# Designing a minibinder against uroporphyrinogen-III synthase

A histidine on a helix, with a valine on the same helix, gives the chosen site on uroporphyrinogen-III synthase from Rhizorhapis its most distinctive feature. Around it lie small nonpolar residues, a proline-bearing loop and several charged side chains. This enzyme makes uroporphyrinogen III, a precursor of heme. The binder is a 64-residue minibinder.

Structures and binding effects alike were computed by a model, and none was measured in an assay.

Target sequence: MTFPLLILRAEPGASATASRAAKLGLSAIRYPLFDVRPCVWEPPDPANFDAMLLTSANAVRYGGRDLGLYKHLPVYAVGEATALAARQEGFQIARVGHSGVQAISDFMGQRAHARVFHPAGRDRKDFNPGSVMMVPRCVYEAVEAGTAEGLAAVLPIEAVALLHSPRGAVRLARLVPMIERRRLHLAAISPAVLDAAGVGWASGDWSTQPRDEALLALAASLCK

Starting binder sequence: MEEKKIYKFYYQNDDDDYDYIEVEATESEAKEIVKFLKEFLGDNSEVFARAVDSDERGKFLSSN

The histidine is the target's His98, and the valine is Val101. In the starting design, binder residues Ile33, Phe36 and Leu37 on helix 1 packed against this pair. Binder Tyr11 lay on the target's Val78 and Gly79, and binder Asp19 and Tyr20 bonded along Glu80 to Thr82. At the other side, binder Phe48 and Tyr10 met the target's Pro210, while binder Arg57 paired with Asp205. Each step below was compared with the working design, the best found up to that point.

## 1. G42Y + S54T + G58F

Three loop mutations, G42Y, S54T and G58F, were made together. They were predicted to be tolerated, with no clear change in binding, and the working design stayed as it was. Gly42 had no steady contact; Tyr42 packed on the target's Gly121, Asp123 and Arg124, and its side chain bonded to the backbone of Gly121. Phe58 packed on Thr208, Gln209 and Pro210, where Gly58 had made only slight contact with Trp206. Against this, residue 54 lost its backbone hydrogen bond to Gln209, and binder Tyr11 and Arg50 lost bonds to the backbones of Thr55 and Thr208. The added aromatic contact was probably offset by these lost polar ones.

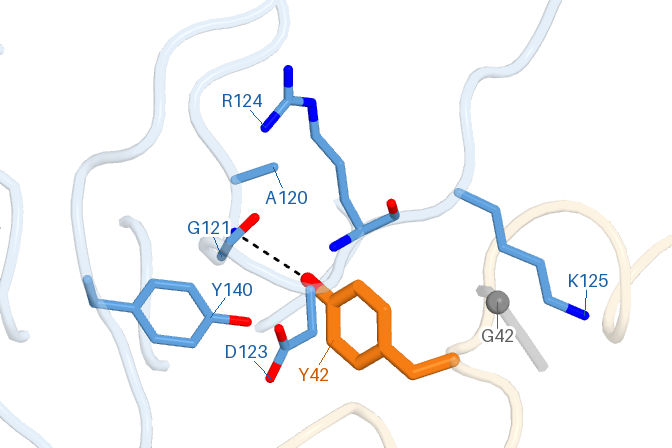
G42Y with target residues Gly121, Asp123 and Arg124; the old side chain is gray, the new one orange and the target's residues blue, with the old binder laid onto the new pose. Throughout, dashed lines are the polar contacts of just the one model drawn; the discussion ignores those that don't recur across predictions.

## 2. D16N

The single mutation D16N, in a binder loop, was predicted to impair binding, and it was not kept. Asp16 had only a light contact with the target's Ser165, and the model gave no reliable placement for Asn16. Asparagine is close to aspartate in size but carries no charge, so the lost negative charge may be the cause. The contacts alone do not settle it.

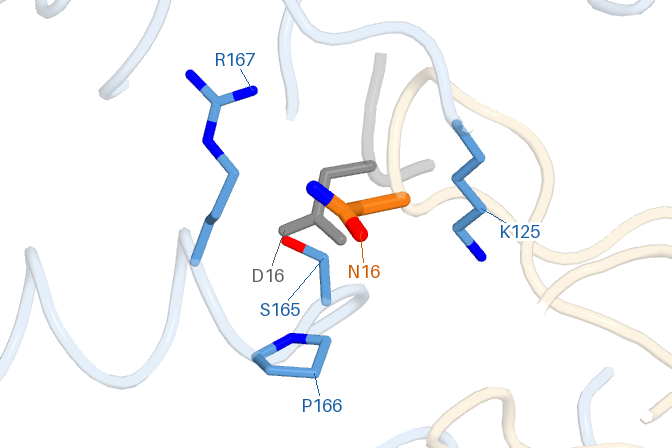
D16N beside target residues Lys125, Ser165, Pro166 and Arg167.

## 3. R50H + D55Q + E56T

This step combined R50H on strand 3 with D55Q and E56T in the following loop. The set was predicted to be damaging, so the working design was retained. The Arg50 side chain had bonded to the backbone of the target's Thr208; His50 only grazed Gln209. Residues 55 and 56 had no steady contact before or after. Binder Phe48 and Phe60 also lost their packing on Pro210 and Pro191, although binder Asp16 gained a salt bridge with Arg167. The shorter histidine probably could not replace arginine's reach, but the three mutations were not separated.

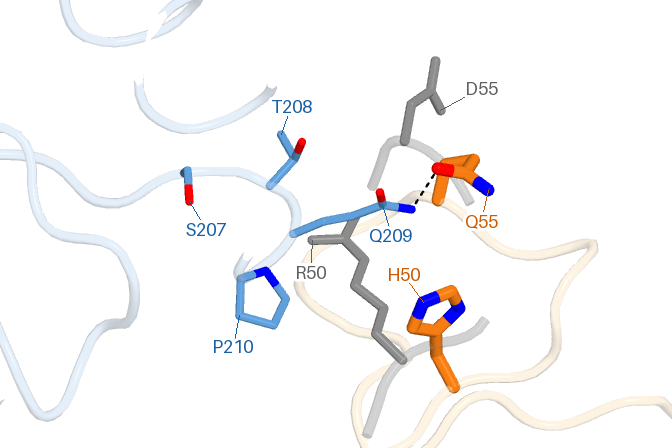
R50H and D55Q near target residues Ser207, Thr208, Gln209 and Pro210.

## 4. Y18F + A51H + S54M

Y18F on strand 2, A51H on strand 3 and S54M in a loop were introduced together. The model predicted weaker binding, and none was carried forward. Tyr18 had lightly touched the target's His164, Pro166, Ser190 and Val193; Phe18 instead packed on Ile189 and Pro210. Residue 51 stayed clear of the target. Met54 lost the backbone bond to Gln209, but Thr54 had lost it too in a step that was tolerated. The contacts therefore do not explain the decline.

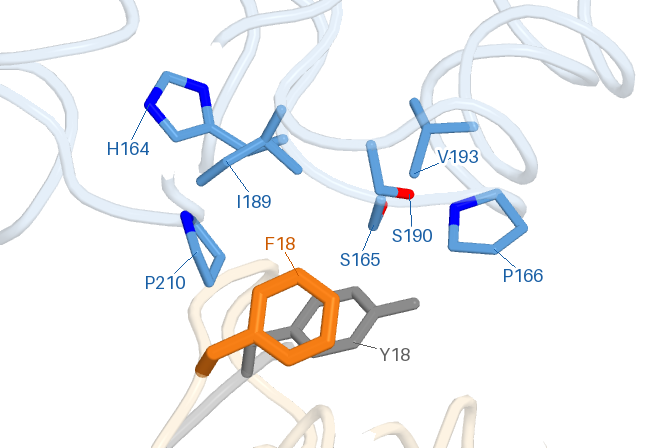
Y18F among target residues His164, Ile189, Ser190, Val193 and Pro210.

## 5. N44D + G58K + F60H

The next set, all in loops, was N44D, G58K and F60H. It was predicted to impair binding, and the working design did not change. Phe60 had packed on the target's Pro191, Gly58 had brushed Trp206, and Asn44 had made no steady contact. None of the three replacements could be placed with confidence. Histidine is more polar than phenylalanine and may suit the proline less well, but this remains a guess, since no new contacts can be read.

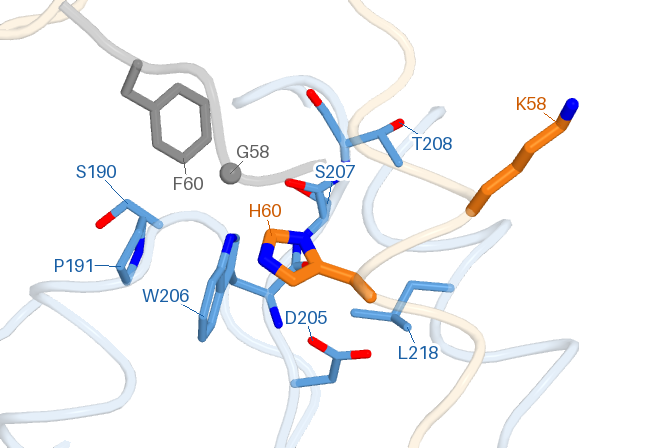
F60H and G58K near target residues Pro191, Trp206 and Thr208, with the variant laid onto the earlier design's pose.

## 6. D15K + A51G + D55E

D15K and D55E, in loops, were joined by A51G on strand 3. Together they were predicted to be damaging and were dropped. Asp15 had hydrogen-bonded to the target's Ser56 and Asn58; Lys15 gave up both bonds and packed on Phe34 and Ala142. Residues 51 and 55 had no steady contact in either version. Replacing an acid that had polar partners with a base packed on nonpolar residues is a plausible cause, though the mutations were not tested apart.

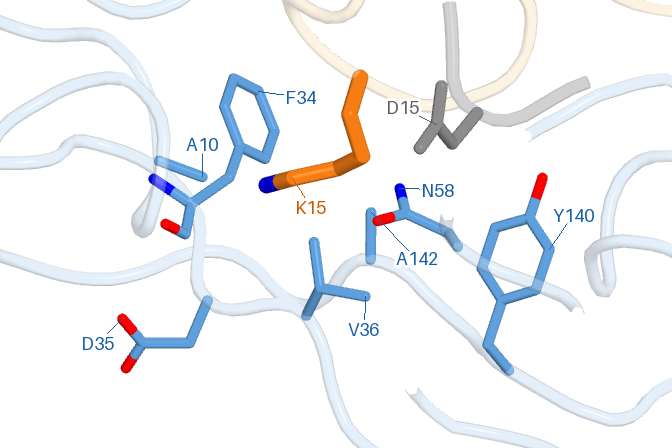
D15K with target residues Phe34, Asn58, Tyr140 and Ala142.

## 7. I21L

I21L, on strand 2, was tested alone. It was predicted to be tolerated, making little difference, and Ile21 was kept. Both side chains packed on the target's Gly97 and His98, and Leu21 also reached Val96. Elsewhere, binder Tyr11 lost its bond to the backbone of Thr55 and binder Phe60 its packing on Pro191. The two residues are similar in size and equally nonpolar, which probably explains the small effect.

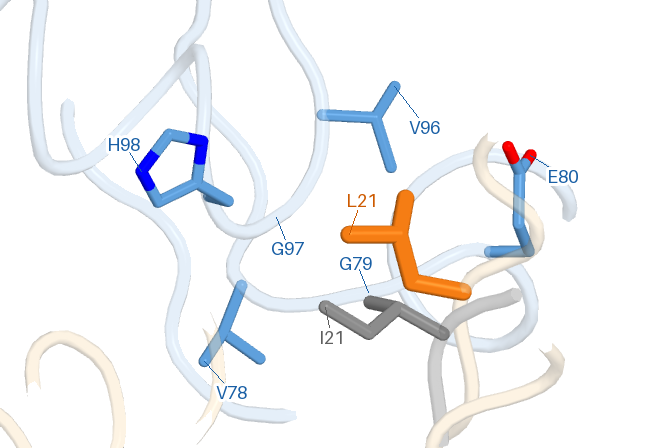
I21L against target residues Val96, Gly97 and His98.

## 8. D14E

D14E, a single loop mutation, was predicted to be advantageous, and Glu14 entered the working design. Asp14 had bonded to the target's Tyr140 and to the backbone of Gly121. Glu14 kept the Tyr140 bond, exchanged the other for one to Thr55, and packed on Thr55 and Arg124; its backbone also bonded to Arg167. Binder Asp16 gained packing on Ser165 and Pro166, while binder Asp17 lost its salt bridge with Arg9. The longer side chain probably reached more of the target at this position.

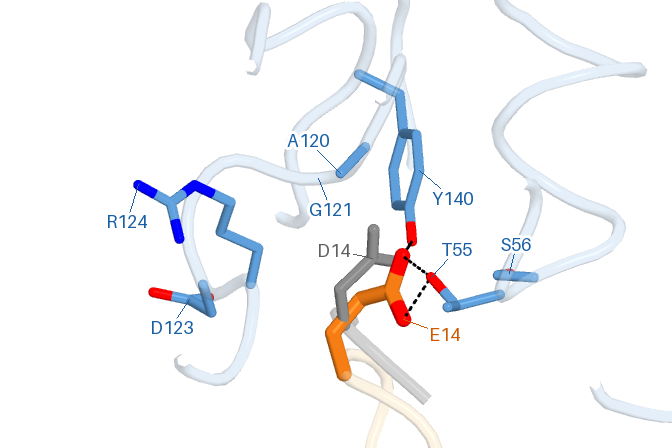
D14E with target residues Thr55, Gly121, Arg124 and Tyr140.

## 9. Y10K + I33L + L37F

On the design carrying Glu14, Y10K on strand 1 was combined with I33L and L37F on helix 1. The set was predicted to be severely damaging, and the working design stood. Tyr10 had packed on the target's Pro210; Lys10 made a side-chain bond to that residue's backbone instead. Leu33 lost the contact with His98, and Phe37 moved from Val101 to Val78. The whole pose shifted. Trading nonpolar contact for a charged side chain at position 10 may have contributed, but the shift prevents assigning blame to one mutation.

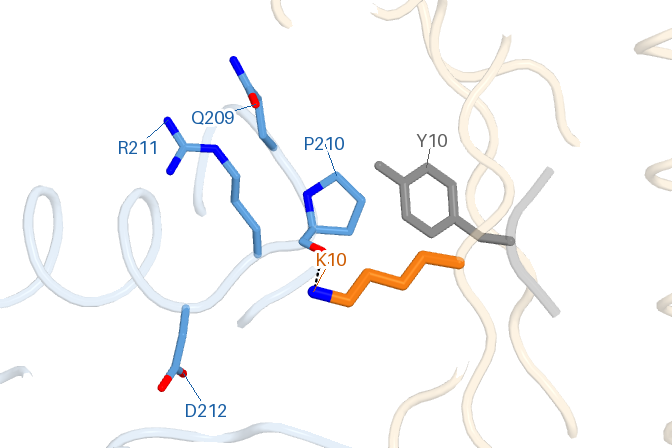
Y10K near target residues Gln209, Pro210 and Arg211.

## 10. D16H + D17Y + E46R

D16H and D17Y, in a loop, were paired with E46R on strand 3. Binding was predicted to be greatly impaired, and all three were left out. Asp16 had formed a salt bridge with the target's Arg167 and packed on Ser165 and Pro166. Asp17 lightly touched Arg9 and His164, and Glu46 lightly touched Ser190 and Ala192. The model could not place the new side chains reliably. Losing acids close to target arginines is a likely factor, in line with the earlier result for D16N.

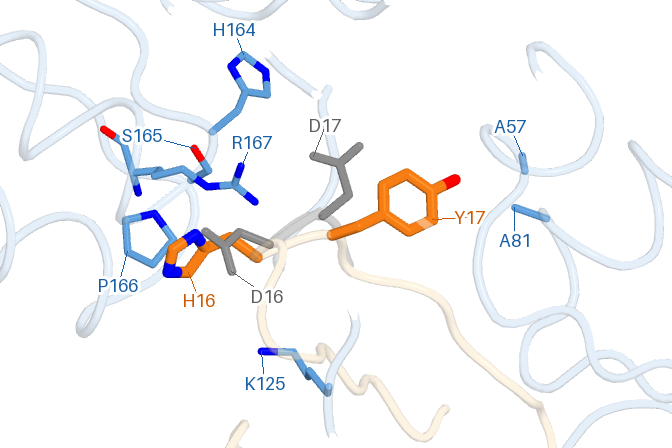
D16H and D17Y near target residues His164, Ser165, Pro166 and Arg167, with the variant laid onto the earlier design's pose.

## 11. I21D + L41F + R57Y

This step placed I21D on strand 2, L41F on helix 1 and R57Y in a loop. The combination was predicted to be severely damaging, so nothing was adopted. Ile21 had packed on the target's Gly97; Asp21 packed on Ser99 and Val101 and bonded to the backbone of Val101. Phe41 left Phe127 for Thr55 and Val78. Tyr57 lost the salt bridge with Asp205 but packed on Pro191, Thr208 and Pro210. The pose shifted again. A neutral tyrosine cannot replace arginine's charge beside Asp205, which may be part of the cause.

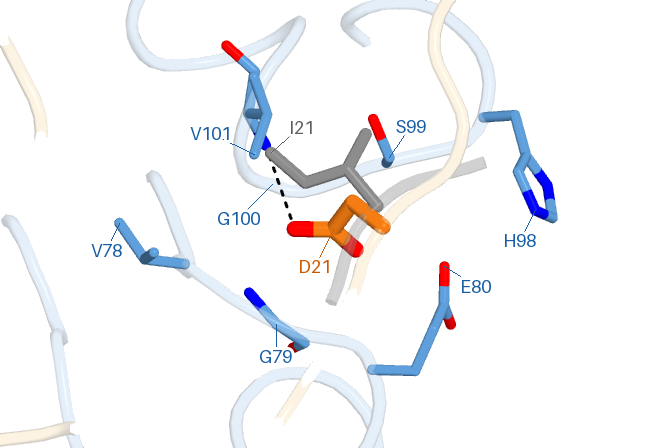
I21D with target residues His98, Ser99 and Val101.

## 12. Y11F + E14R + R57K

Y11F on strand 1 was joined by two loop mutations, E14R and R57K. The trio was predicted to improve binding and became part of the working design. Phe11 gave up Tyr11's bonds to the backbones of the target's Thr55 and Gly79 but kept the packing on Val78 and Gly79. Arg14 lost Glu14's hydrogen bonds and packed on Arg167 despite the like charge. Lys57 kept the salt bridge with Asp205 and added a bond to the backbone of Trp206. The pose shifted, and binder Asp15 now paired with Arg167. Retaining positive charge at position 57 probably helped, but the gain belongs to the set.

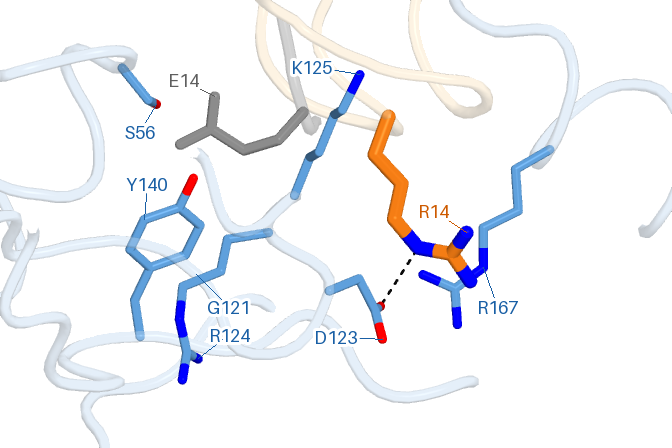
E14R near target residues Arg124, Tyr140 and Arg167.

## 13. Y10F + L41F + F60Y

Y10F on strand 1, L41F on helix 1 and F60Y in a loop were then added together. They were predicted to be advantageous, and all three were carried forward. Phe10 kept the packing on the target's Pro210. Phe41 packed on Val78, which Leu41 had only skimmed. Tyr60 stayed on Pro191 and gained a side-chain bond to the backbone of Thr208. The larger aromatic ring at position 41 may have helped, though no mutation was isolated.

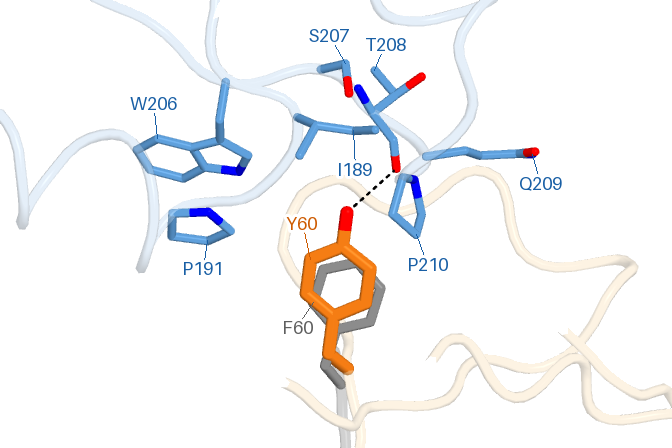
F60Y with target residues Pro191, Thr208 and Pro210.

## 14. F11L

F11L, on strand 1, was tried alone. It was predicted to be severely damaging, and Phe11 remained. Leu11 still packed on the target's Val78 but lost Gly79. Contacts also disappeared elsewhere: binder Asp15 with Arg167, Phe36 with His98 and Phe40 with Val78. Leucine lacks the broad aromatic face of phenylalanine, which may explain why it covered less here.

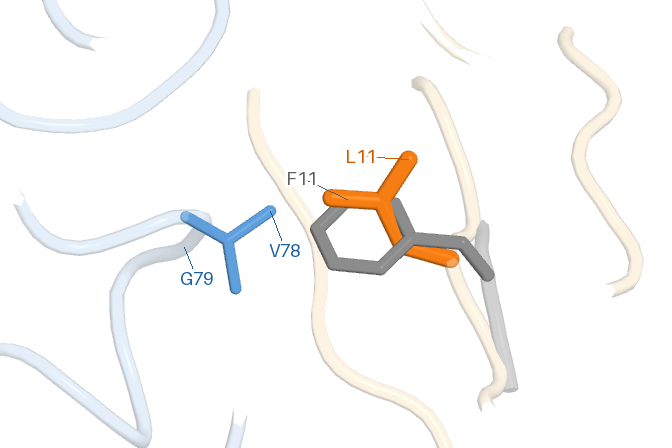
F11L against target residues Val78 and Gly79.

## 15. E46D + F48L + Y60Q

E46D and F48L, on strand 3, were combined with Y60Q in a loop. The set was predicted to be tolerated, with essentially no change, and the working design was left alone. Asp46 kept Glu46's bond to the target's Ser190 and its packing on Ala192. Leu48 held Pro210 but lost Ser190. Gln60 lost the bond to the backbone of Thr208 and barely met Pro191. The retained acid and nonpolar side chain may account for part of the tolerance.

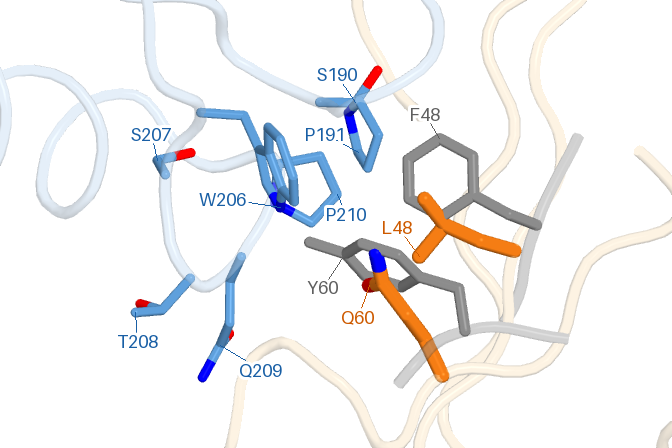
Y60Q and F48L near target residues Ser190, Pro191, Thr208 and Pro210.

## 16. N13Y + Y20F + L37Q

N13Y on strand 1, Y20F on strand 2 and L37Q on helix 1 formed this step. It was predicted to impair binding and was not adopted. Tyr13 packed on the target's Asp123 and Arg124 and bonded to the backbone of Asp123, where Asn13 had made only slight contact. Phe20 kept both the packing and the backbone pairing with Glu80. Gln37, however, lost Leu37's packing on His98. Polar glutamine probably suits that helix contact less well, but the mutations were not separated.

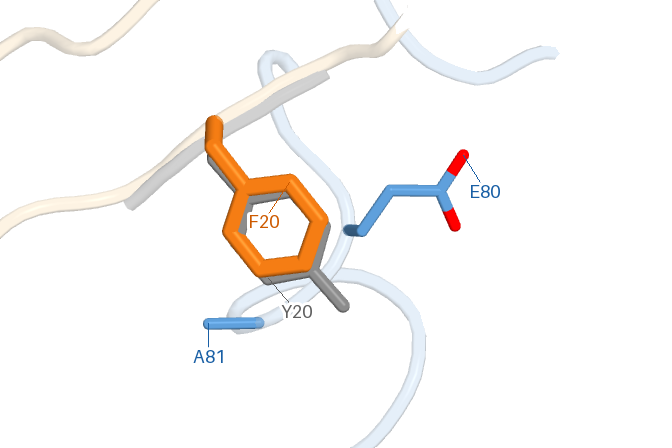
Y20F with target residues Glu80 and Ala81.

## The best design

The best design was the one reached with Y10F + L41F + F60Y. It also carried Phe11, Arg14 and Lys57, and its predicted binding was far better than the starting design's.

Final binder sequence: MEEKKIYKFFFQNRDDDYDYIEVEATESEAKEIVKFLKEFFGDNSEVFARAVDSDEKGKYLSSN

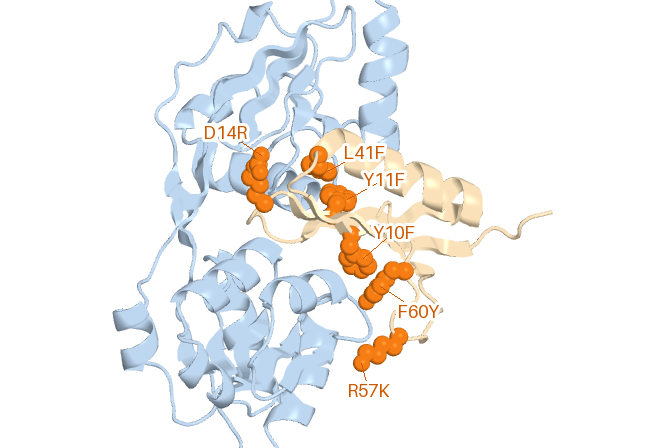
The whole final complex, with the target pale blue, the binder pale orange and the side chains that differ from the start shown as orange spheres.

## What this target wants from a binder

The predictions favor a nonpolar core facing the target's His98, Val101 and Val78. Binder Ile33, Phe36, Leu37 and Phe40 supply it from helix 1, with Phe41 beside them. Position 21 accepts isoleucine or leucine; aspartate appeared only in a severely damaging set. Position 11 gives the clearest lesson: phenylalanine is strongly favored over leucine against Val78 and Gly79.

Charge matters at the edges. Acids at binder positions 15, 16 and 17 suit the neighborhood of the target's Arg9, Arg61 and Arg167, and even the neutral D16N was unfavorable. Position 57 favors a positive side chain opposite Asp205. Position 14 is less simple: glutamate was better than aspartate, and arginine then appeared in an improved set, so length may matter more than charge there.

Near Pro191 and Pro210, aromatic side chains at positions 10, 48 and 60 fit well, but F48L + Y60Q was tolerated alongside E46D, so the last two are not strict requirements. The predictions advise against lysine at position 10 and polar residues at position 37, with some doubt because both were tested only in groups.